The starting design is a 71-residue minibinder that lays one strand alongside a strand of its target, a CYTH domain-containing protein from Stentor coeruleus, and rests its sheet against a target helix.

Target sequence: MAFRWLCRRFSCQEGKRLARLLGEYKDQLEKEYSLKQDLFMYLRENDIVVKEKPLSRDIKLELTLSYKNFIITFRAGKYDRIDQIHEKKIENFFPFQVSYNVKYEACLFECYAAKDNYAIVRTTILKHPIKVKRHSIEATDSFYRGPLTGIFEYETRRFLNGNLVEMGITNELVKNCIELARDKNDRLNIRWVDKIQTFLNS

Starting binder: MKAVEILIFYYNGKFWFYLRYLDPDDEGPPEERSIYGTVSDPFDSLEDALKYIKENYKDVEIIIEKEALEQ

Folding the sequences together gives this model.
């Protein structure tokens, strides 16, 4: 039996009807979309440059805090429910990465945000700085990214977090990253409808 | 610089816009090119913001938030 059931085409009439229904849905999404003014003013006040691609969940922030160059990388998503860090089962959290760039090296922090704070779960030293033009840090299974911070005593983990926060990677900054991730997710959903409509009308 | 979208909003008594523009160093297809986003300096009126936008960016989609229109 052939797999022709995977290669189905819409009839012209069916495609036009679906395109009309999707147009109505897109209108609803656009009507419900709202600019988060406090978010964008936060970006301006902190001289944060946002880098994204139209069809990618990846978001990169370039910023300078106390004369230090950082890149924060995360993905668009709804993140409607983020668990508190003290909860026994943390299922909903916001993953993000922070690179601290110096002349010939970068320190990469893999982090997870809970509702009111975040934790560093891995630290890696790279022998070259991270640039905003890079879309992501690619890792291979053979590249050693360091141990999980869980091997350290609590005071050591607290000290690592304290240093990153003191450098300016604050909970307020992370909350704004979450808001930006939500904003991009809404725009991606609208873009997705546009792609489907274009396909149906081709 | 190629501007792809400008969103005008009203905040704290001033008009601002969020500019999305293509990375000038990226030469791929538009959907594969990086987009940078930044917030403008403030303007005293919507007309001033629109004049600046029209003088500095062409062929750009301008979206005006409802509150900015109601001023």
């Amino acid at each position: 039996m052939a797999f022709r059931w995977l290669c189905r085409r819409f009839s012209c009439q069916e495609g036009k009807r679906l395109a009309r229904l999707l147009g109505e849905y897109k209108d609803q999404l656009e009507k419900e979309y709202s600019l988060k003014q406090d978010l964008f003013m936060y970006l301006r006040e902190n001289d944060i440059v946002v880098k994204e691609k139209p069809l990618s969940r990846d978001i990169k922030l370039e910023l300078t805090l106390s004369y230090k160059n950082f890149i924060i990388t995360f993905r668009a998503g709804k993140y409607d429910r983020i668990d508190q860090i003290h909860e026994k089962k943390i299922e909903n959290f916001f993953p993000f990465q922070v690179s601290y760039n110096v002349k010939y090296e970068a320190c990469l922090f893999e982090c997870y945000a809970a509702k009111d704070n975040y934790a560093i779960v891995r630290t890696t030293i790279l022998k070259h700085p991270i640039k905003v033009k890079r879309h992501s840090i690619e890792a291979t299974d053979s590249f050693y990214r360091g141990p999980l911070t869980g091997i350290f005593e609590y005071e050591t983990r607290r000290f690592l977090n304290g240093n990153l926060v003191e450098m300016g990677i604050t909970n307020e900054l992370v909350k704004n990253c979450i808001e930006l991730a939500r904003d991009k997710n809404d725009r991606l959903n609208i873009r997705w409808v546009d792609k489907i409509q274009t396909f149906l009308n081709s | 610089m190629k501007a792809v979208e400008i969103l005008i909003f009203y905040y704290n008594g001033k008009f601002w816009f969020y500019l999305r523009y293509l990375d000038p160093d990226d030469e791929g297809p538009p959907e594969e090119r990086s987009i940078y986003g930044t917030v403008s300096d403030p303007f005293d009126s919507l007309e001033d913001a629109l004049k600046y936008i029209k003088e500095n960016y062409k062929d750009v989609e301008i979206i005006i938030e409802k509150e900015a229109l109601e001023q």

Binder Ile35 and Gly37 pair backbones with target Glu52 and Val50, while binder Phe9, Tyr11, Trp16 and Tyr18 face the helix running from target Gln37 to Arg44. All structures and binding outcomes here come from computation, not experiment. Each trial mutates the best design so far, called the incumbent.

Binder Trp16, on the second strand, lies against target Met41 and Arg44. Does W16I leave binding better or worse than the incumbent's? Worse, by prediction. Ile16 cannot be placed with confidence, so its contacts offer no explanation, though a smaller, branched side chain may cover this patch poorly.

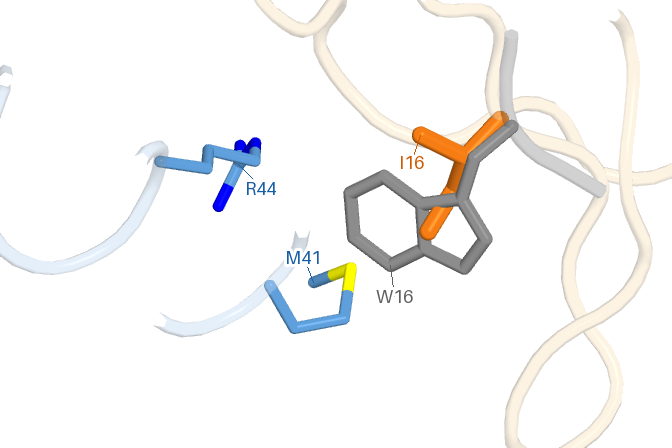
W16I beside target Met41 and Arg44, with the old side chain gray, the new one orange and target residues blue. Each close-up shows one of several predicted models, with close polar atoms joined by dashes; some don't hold up in repeat predictions, and the text doesn't count them.

W16Y replaces the same tryptophan over target Met41 and Arg44 with tyrosine. Does predicted binding drop? No, it climbs, and this variant becomes the incumbent. Tyr16 touches the same two residues, so the gain may reflect a better fit of its ring against the methionine and arginine.

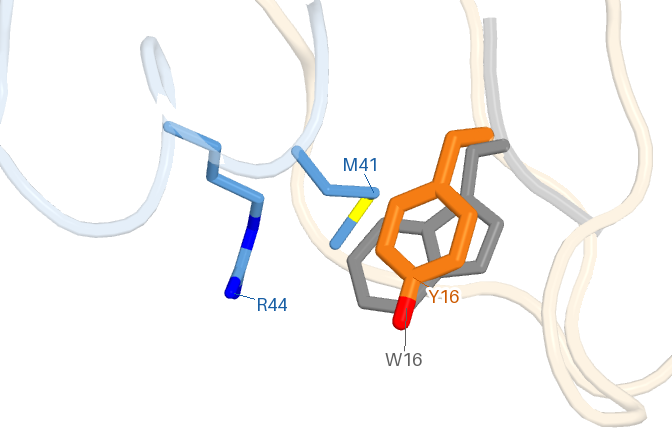
W16Y with target Met41 and Arg44.

Binder Leu7 touches target Leu35, and binder Ile35 meets target Pro54 while pairing with Glu52. Is the design a worse binder after L7E+I35L? No, it is predicted to bind better, and both mutations carry forward. The new residues keep those contacts, and binder Thr38 now reaches target Val49. Later models also show Glu7 in a salt bridge with target Arg187, a plausible benefit, but neither mutation is tested alone.

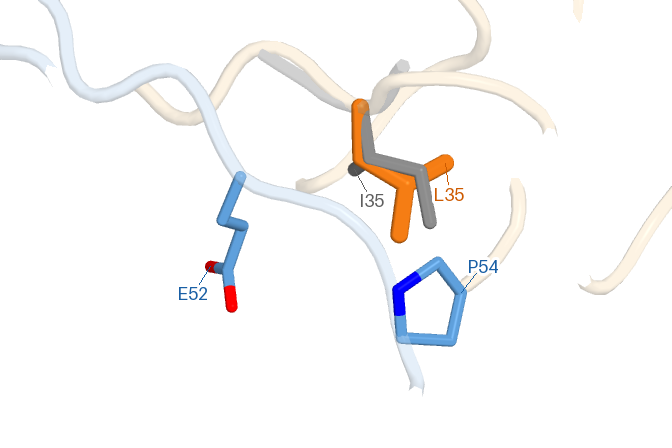
I35L with target Glu52 and Pro54.

Binder Glu32 grazes target Lys53, and binder Gly37 pairs with target Val50. What is E32D+G37S likely to do to binding? Likely diminish it greatly, according to the prediction. Both contacts survive, but binder Phe9, Thr38 and Glu65 lose their packing against target Phe40, Val49 and Leu35, respectively, while Glu65 gains a hydrogen bond to target Gln37. Adding a side chain at position 37 may shift the sheet, although Asp32 could share the blame.

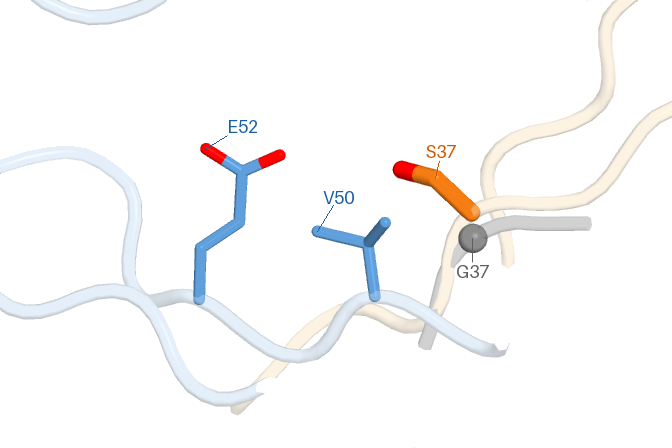
G37S with target Val50 and Glu52.

Binder Glu65, in a loop, leans on target Leu35 and hydrogen-bonds to its backbone. With E65H, does the design hold the target better or worse than the incumbent does? Better in the model, so His65 joins the incumbent. It keeps the packing without the hydrogen bond, perhaps because a largely neutral ring suits a leucine neighbour better than a carboxylate does.

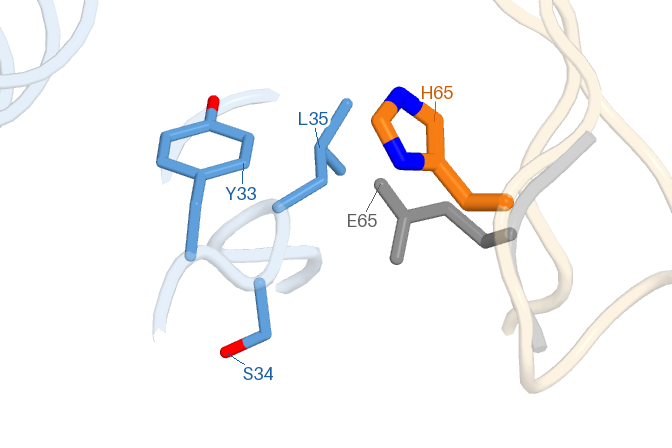
E65H with target Tyr33, Ser34 and Leu35.

Binder Ser34 sits against target Lys51 and Lys53. Does binding drop with S34Q? No, the prediction holds steady, and the incumbent stays. Gln34 still touches Lys51 and adds a hydrogen bond to the target Glu52 backbone, but leaves Lys53, and binder Asp23 loses its salt bridge to Lys51. These changes may cancel.

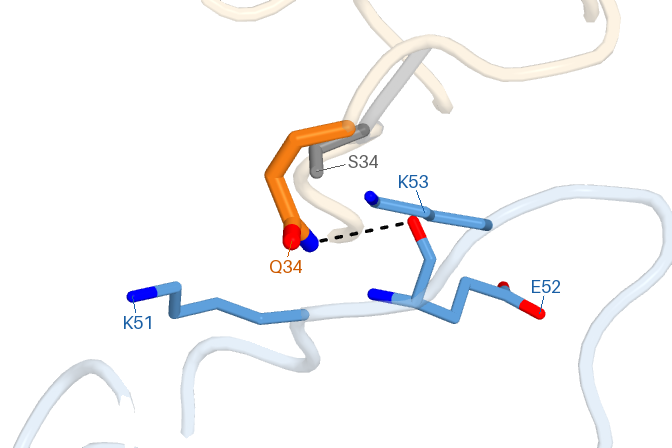
S34Q with target Lys51, Glu52 and Lys53.

Binder Tyr11, on the first strand, covers target Gln37, Asp38 and Met41 and hydrogen-bonds to Asp38. Does Y11L make a worse binder? Yes, it is predicted to bind worse. Leu11 retains Gln37 and Met41 but loses Asp38 entirely, even as binder Asp25 gains a salt bridge to target Lys133. Tyrosine's reach and hydroxyl probably matter here.

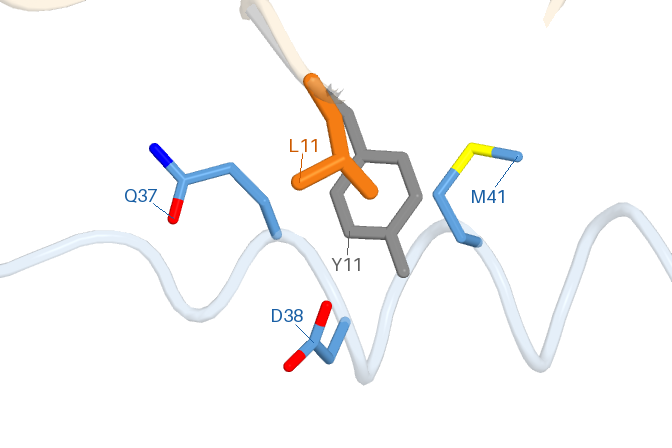
Y11L with target Gln37, Asp38 and Met41.

Binder Asp41, in a loop, forms a salt bridge with target Arg44, and binder Glu67, in a helix, hydrogen-bonds to target Gln37. What is D41F+E67D likely to do? Likely nothing, as computed binding is about equal, so neither mutation is kept. Phe41 only brushes Arg44, while Asp67 keeps the hydrogen bond and adds packing against Gln37. The salt bridge may be dispensable, or its loss may be offset.

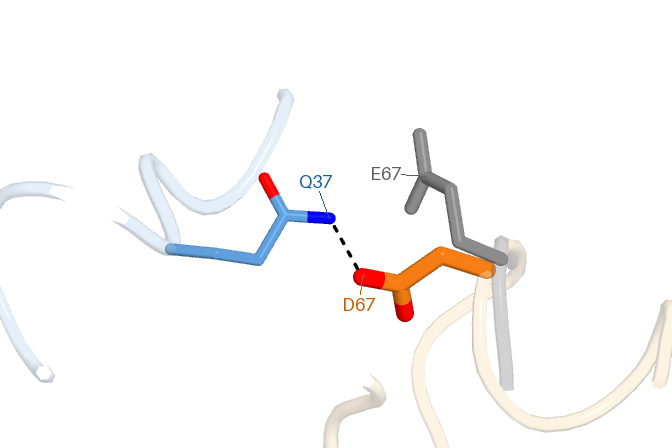
E67D with target Gln37.

Binder Tyr36, on the pairing strand, rests on target Val49 and Lys51. Is binding better or worse with Y36L? Neither; predicted binding looks about equal, and Tyr36 stays. Leu36 meets the same residues, suggesting that a nonpolar side chain serves here without a ring.

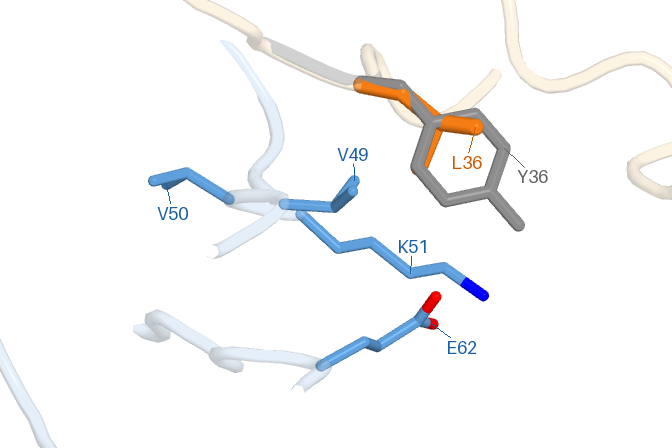
Y36L with target Val49, Val50, Lys51 and Glu62.

S34W puts tryptophan where binder Ser34 touches target Lys51 and Lys53. Does binding fall? No, it holds level in the model, and the serine remains. Trp34 spreads over target Lys51, Glu52, Lys53 and Lys60, but covering these flexible, charged side chains apparently earns little.

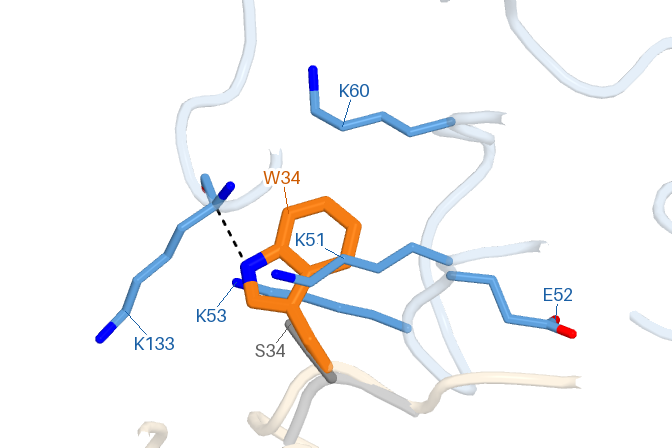
S34W with target Lys51, Glu52, Lys53, Lys60 and Lys133.

Binder Arg20, on the second strand, forms a salt bridge with target Glu52 but lies near the positive charge of target Arg187. Is the binder worse after R20Q? No, it is expected to bind about the same, leaving the incumbent unchanged. Gln20 hydrogen-bonds to Glu52, and relief from repulsion may balance the lost attraction between charges.

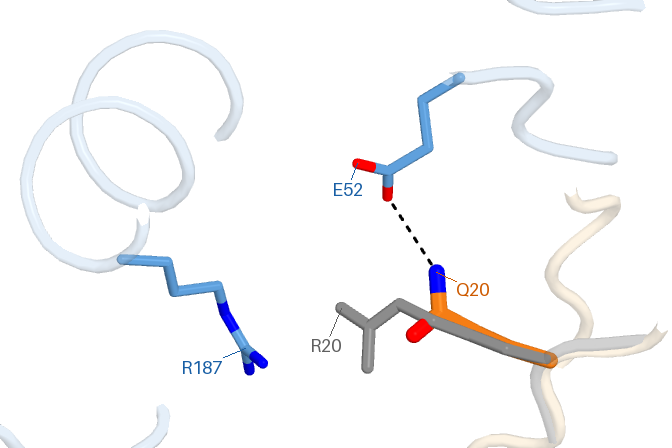
R20Q with target Glu52 and Arg187.

Binder Tyr16 covers target Met41 and Arg44, while binder Glu31, in a loop, touches target Leu55 and forms a salt bridge with Lys195. What should Y16M+E31S do to binding? It is predicted to diminish it sharply. Met16 keeps both neighbours, but Ser31 loses the salt bridge and only skims target Pro54 and Leu55, and binder Thr38 leaves target Val49. The missing ring, the missing charge or both could be responsible.

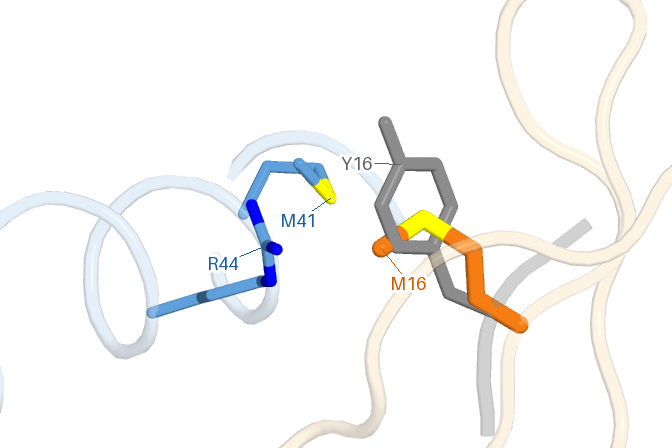
Y16M with target Met41 and Arg44.

Binder Phe9, on the first strand, nestles among target Leu35, Gln37, Phe40 and Met41. Does F9V leave binding better or worse? Far worse, by prediction. Val9 reaches only Leu35 and Phe40, and binder Tyr11 loses its packing and hydrogen bond with target Asp38. The phenyl ring seems both to fill this mostly nonpolar patch and to keep its neighbour in position.

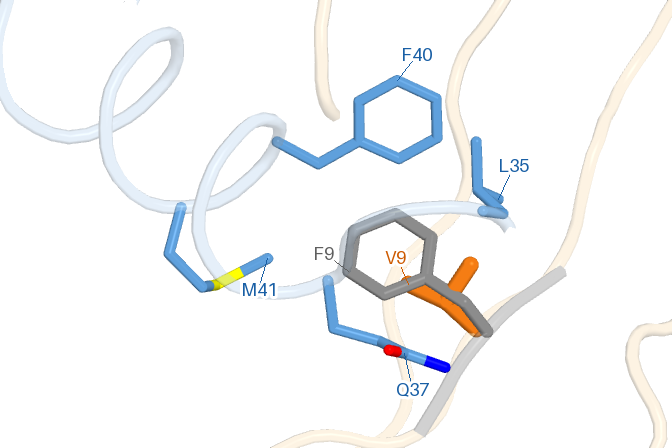
F9V with target Leu35, Gln37, Phe40 and Met41.

Binder Tyr18, on the second strand, meets target Phe40. Does binding drop with Y18F? No, computed binding holds steady, and Tyr18 stays. Phe18 touches target Phe40 and also Val50, suggesting that the hydroxyl adds little in these nonpolar surroundings.

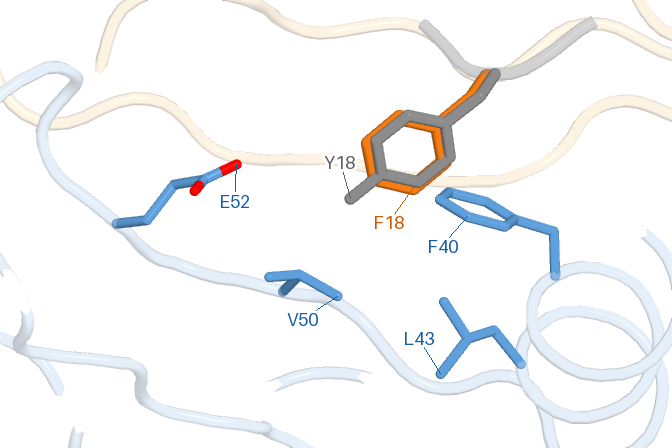
Y18F with target Phe40, Leu43, Val50 and Glu52.

Y16E places an acid where binder Tyr16 lies over target Met41 and Arg44. Is this a worse binder than the incumbent? Yes, it is predicted to bind far worse. Glu16 touches Met41 and forms a salt bridge with Arg44, while binder Glu67 loses its hydrogen bond to target Gln37. A charge pair appears a poor substitute for a flat ring, an inference that fits the isoleucine and methionine variants too.

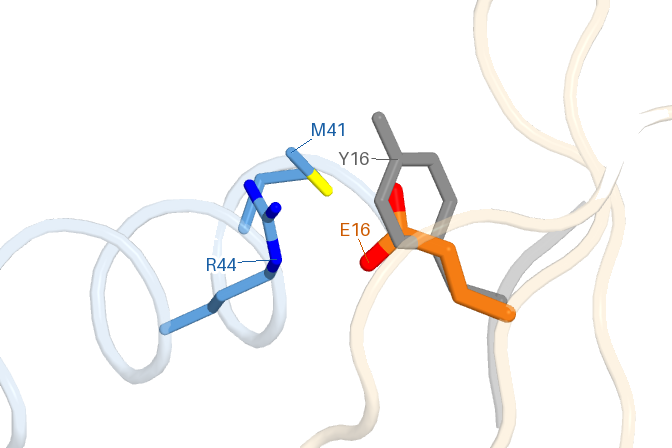
Y16E with target Met41 and Arg44.

Binder His65 rests against target Leu35. What is H65N likely to do to binding? Likely diminish it, the prediction says, so His65 stays. Asn65 trades that packing for a hydrogen bond to target Gln37. Binder Glu7 loses its salt bridge to target Arg187, which binder Arg20 now touches, and binder Tyr11 loses its hydrogen bond to target Asp38. Histidine may help seat this side of the interface.

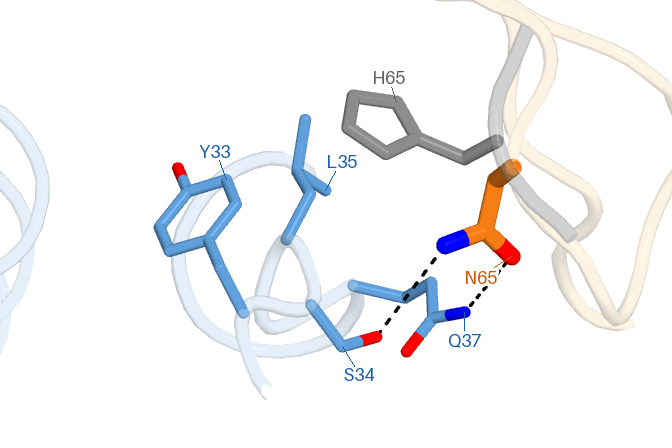
H65N with target Tyr33, Ser34, Leu35 and Gln37.

The best design overall carries L7E+W16Y+I35L+E65H. It is predicted to bind far better than the start, with a confidently modelled interface.

Final binder: MKAVEIEIFYYNGKFYFYLRYLDPDDEGPPEERSLYGTVSDPFDSLEDALKYIKENYKDVEIIIHKEALEQ

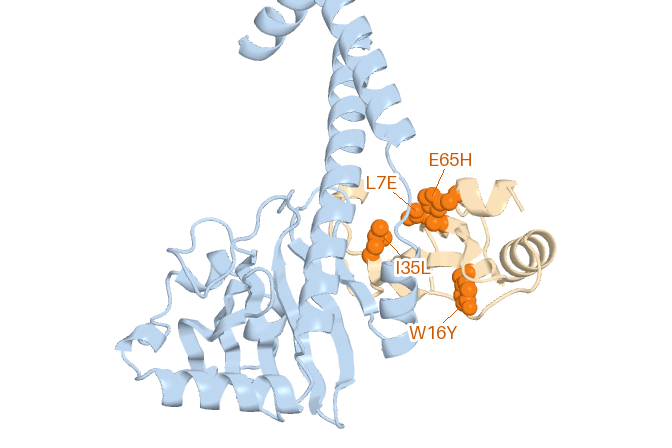
The whole final complex, with the target pale blue, the binder pale orange and side chains that differ from the start as orange spheres.

The predictions favor aromatic side chains against the target helix: binder Phe9 by target Phe40 and Met41, Tyr11 reaching target Asp38, and Tyr16, ahead of tryptophan, over target Met41 and Arg44. At binder position 65, histidine suits target Leu35 better than glutamate or asparagine. The favored design also pairs binder Leu35 and Gly37 with the target strand and points Glu7 and Glu31 toward target Arg187 and Lys195, though those four binder positions change only in double mutants.

Binder positions 18, 20, 34 and 36 tolerate the substitutions tried, without predicted gain. The predictions argue against replacing the rings at 9, 11 and 16 with smaller aliphatic side chains, against an acid at 16 and, less certainly, against enlarging Gly37 or removing the charge of Glu31.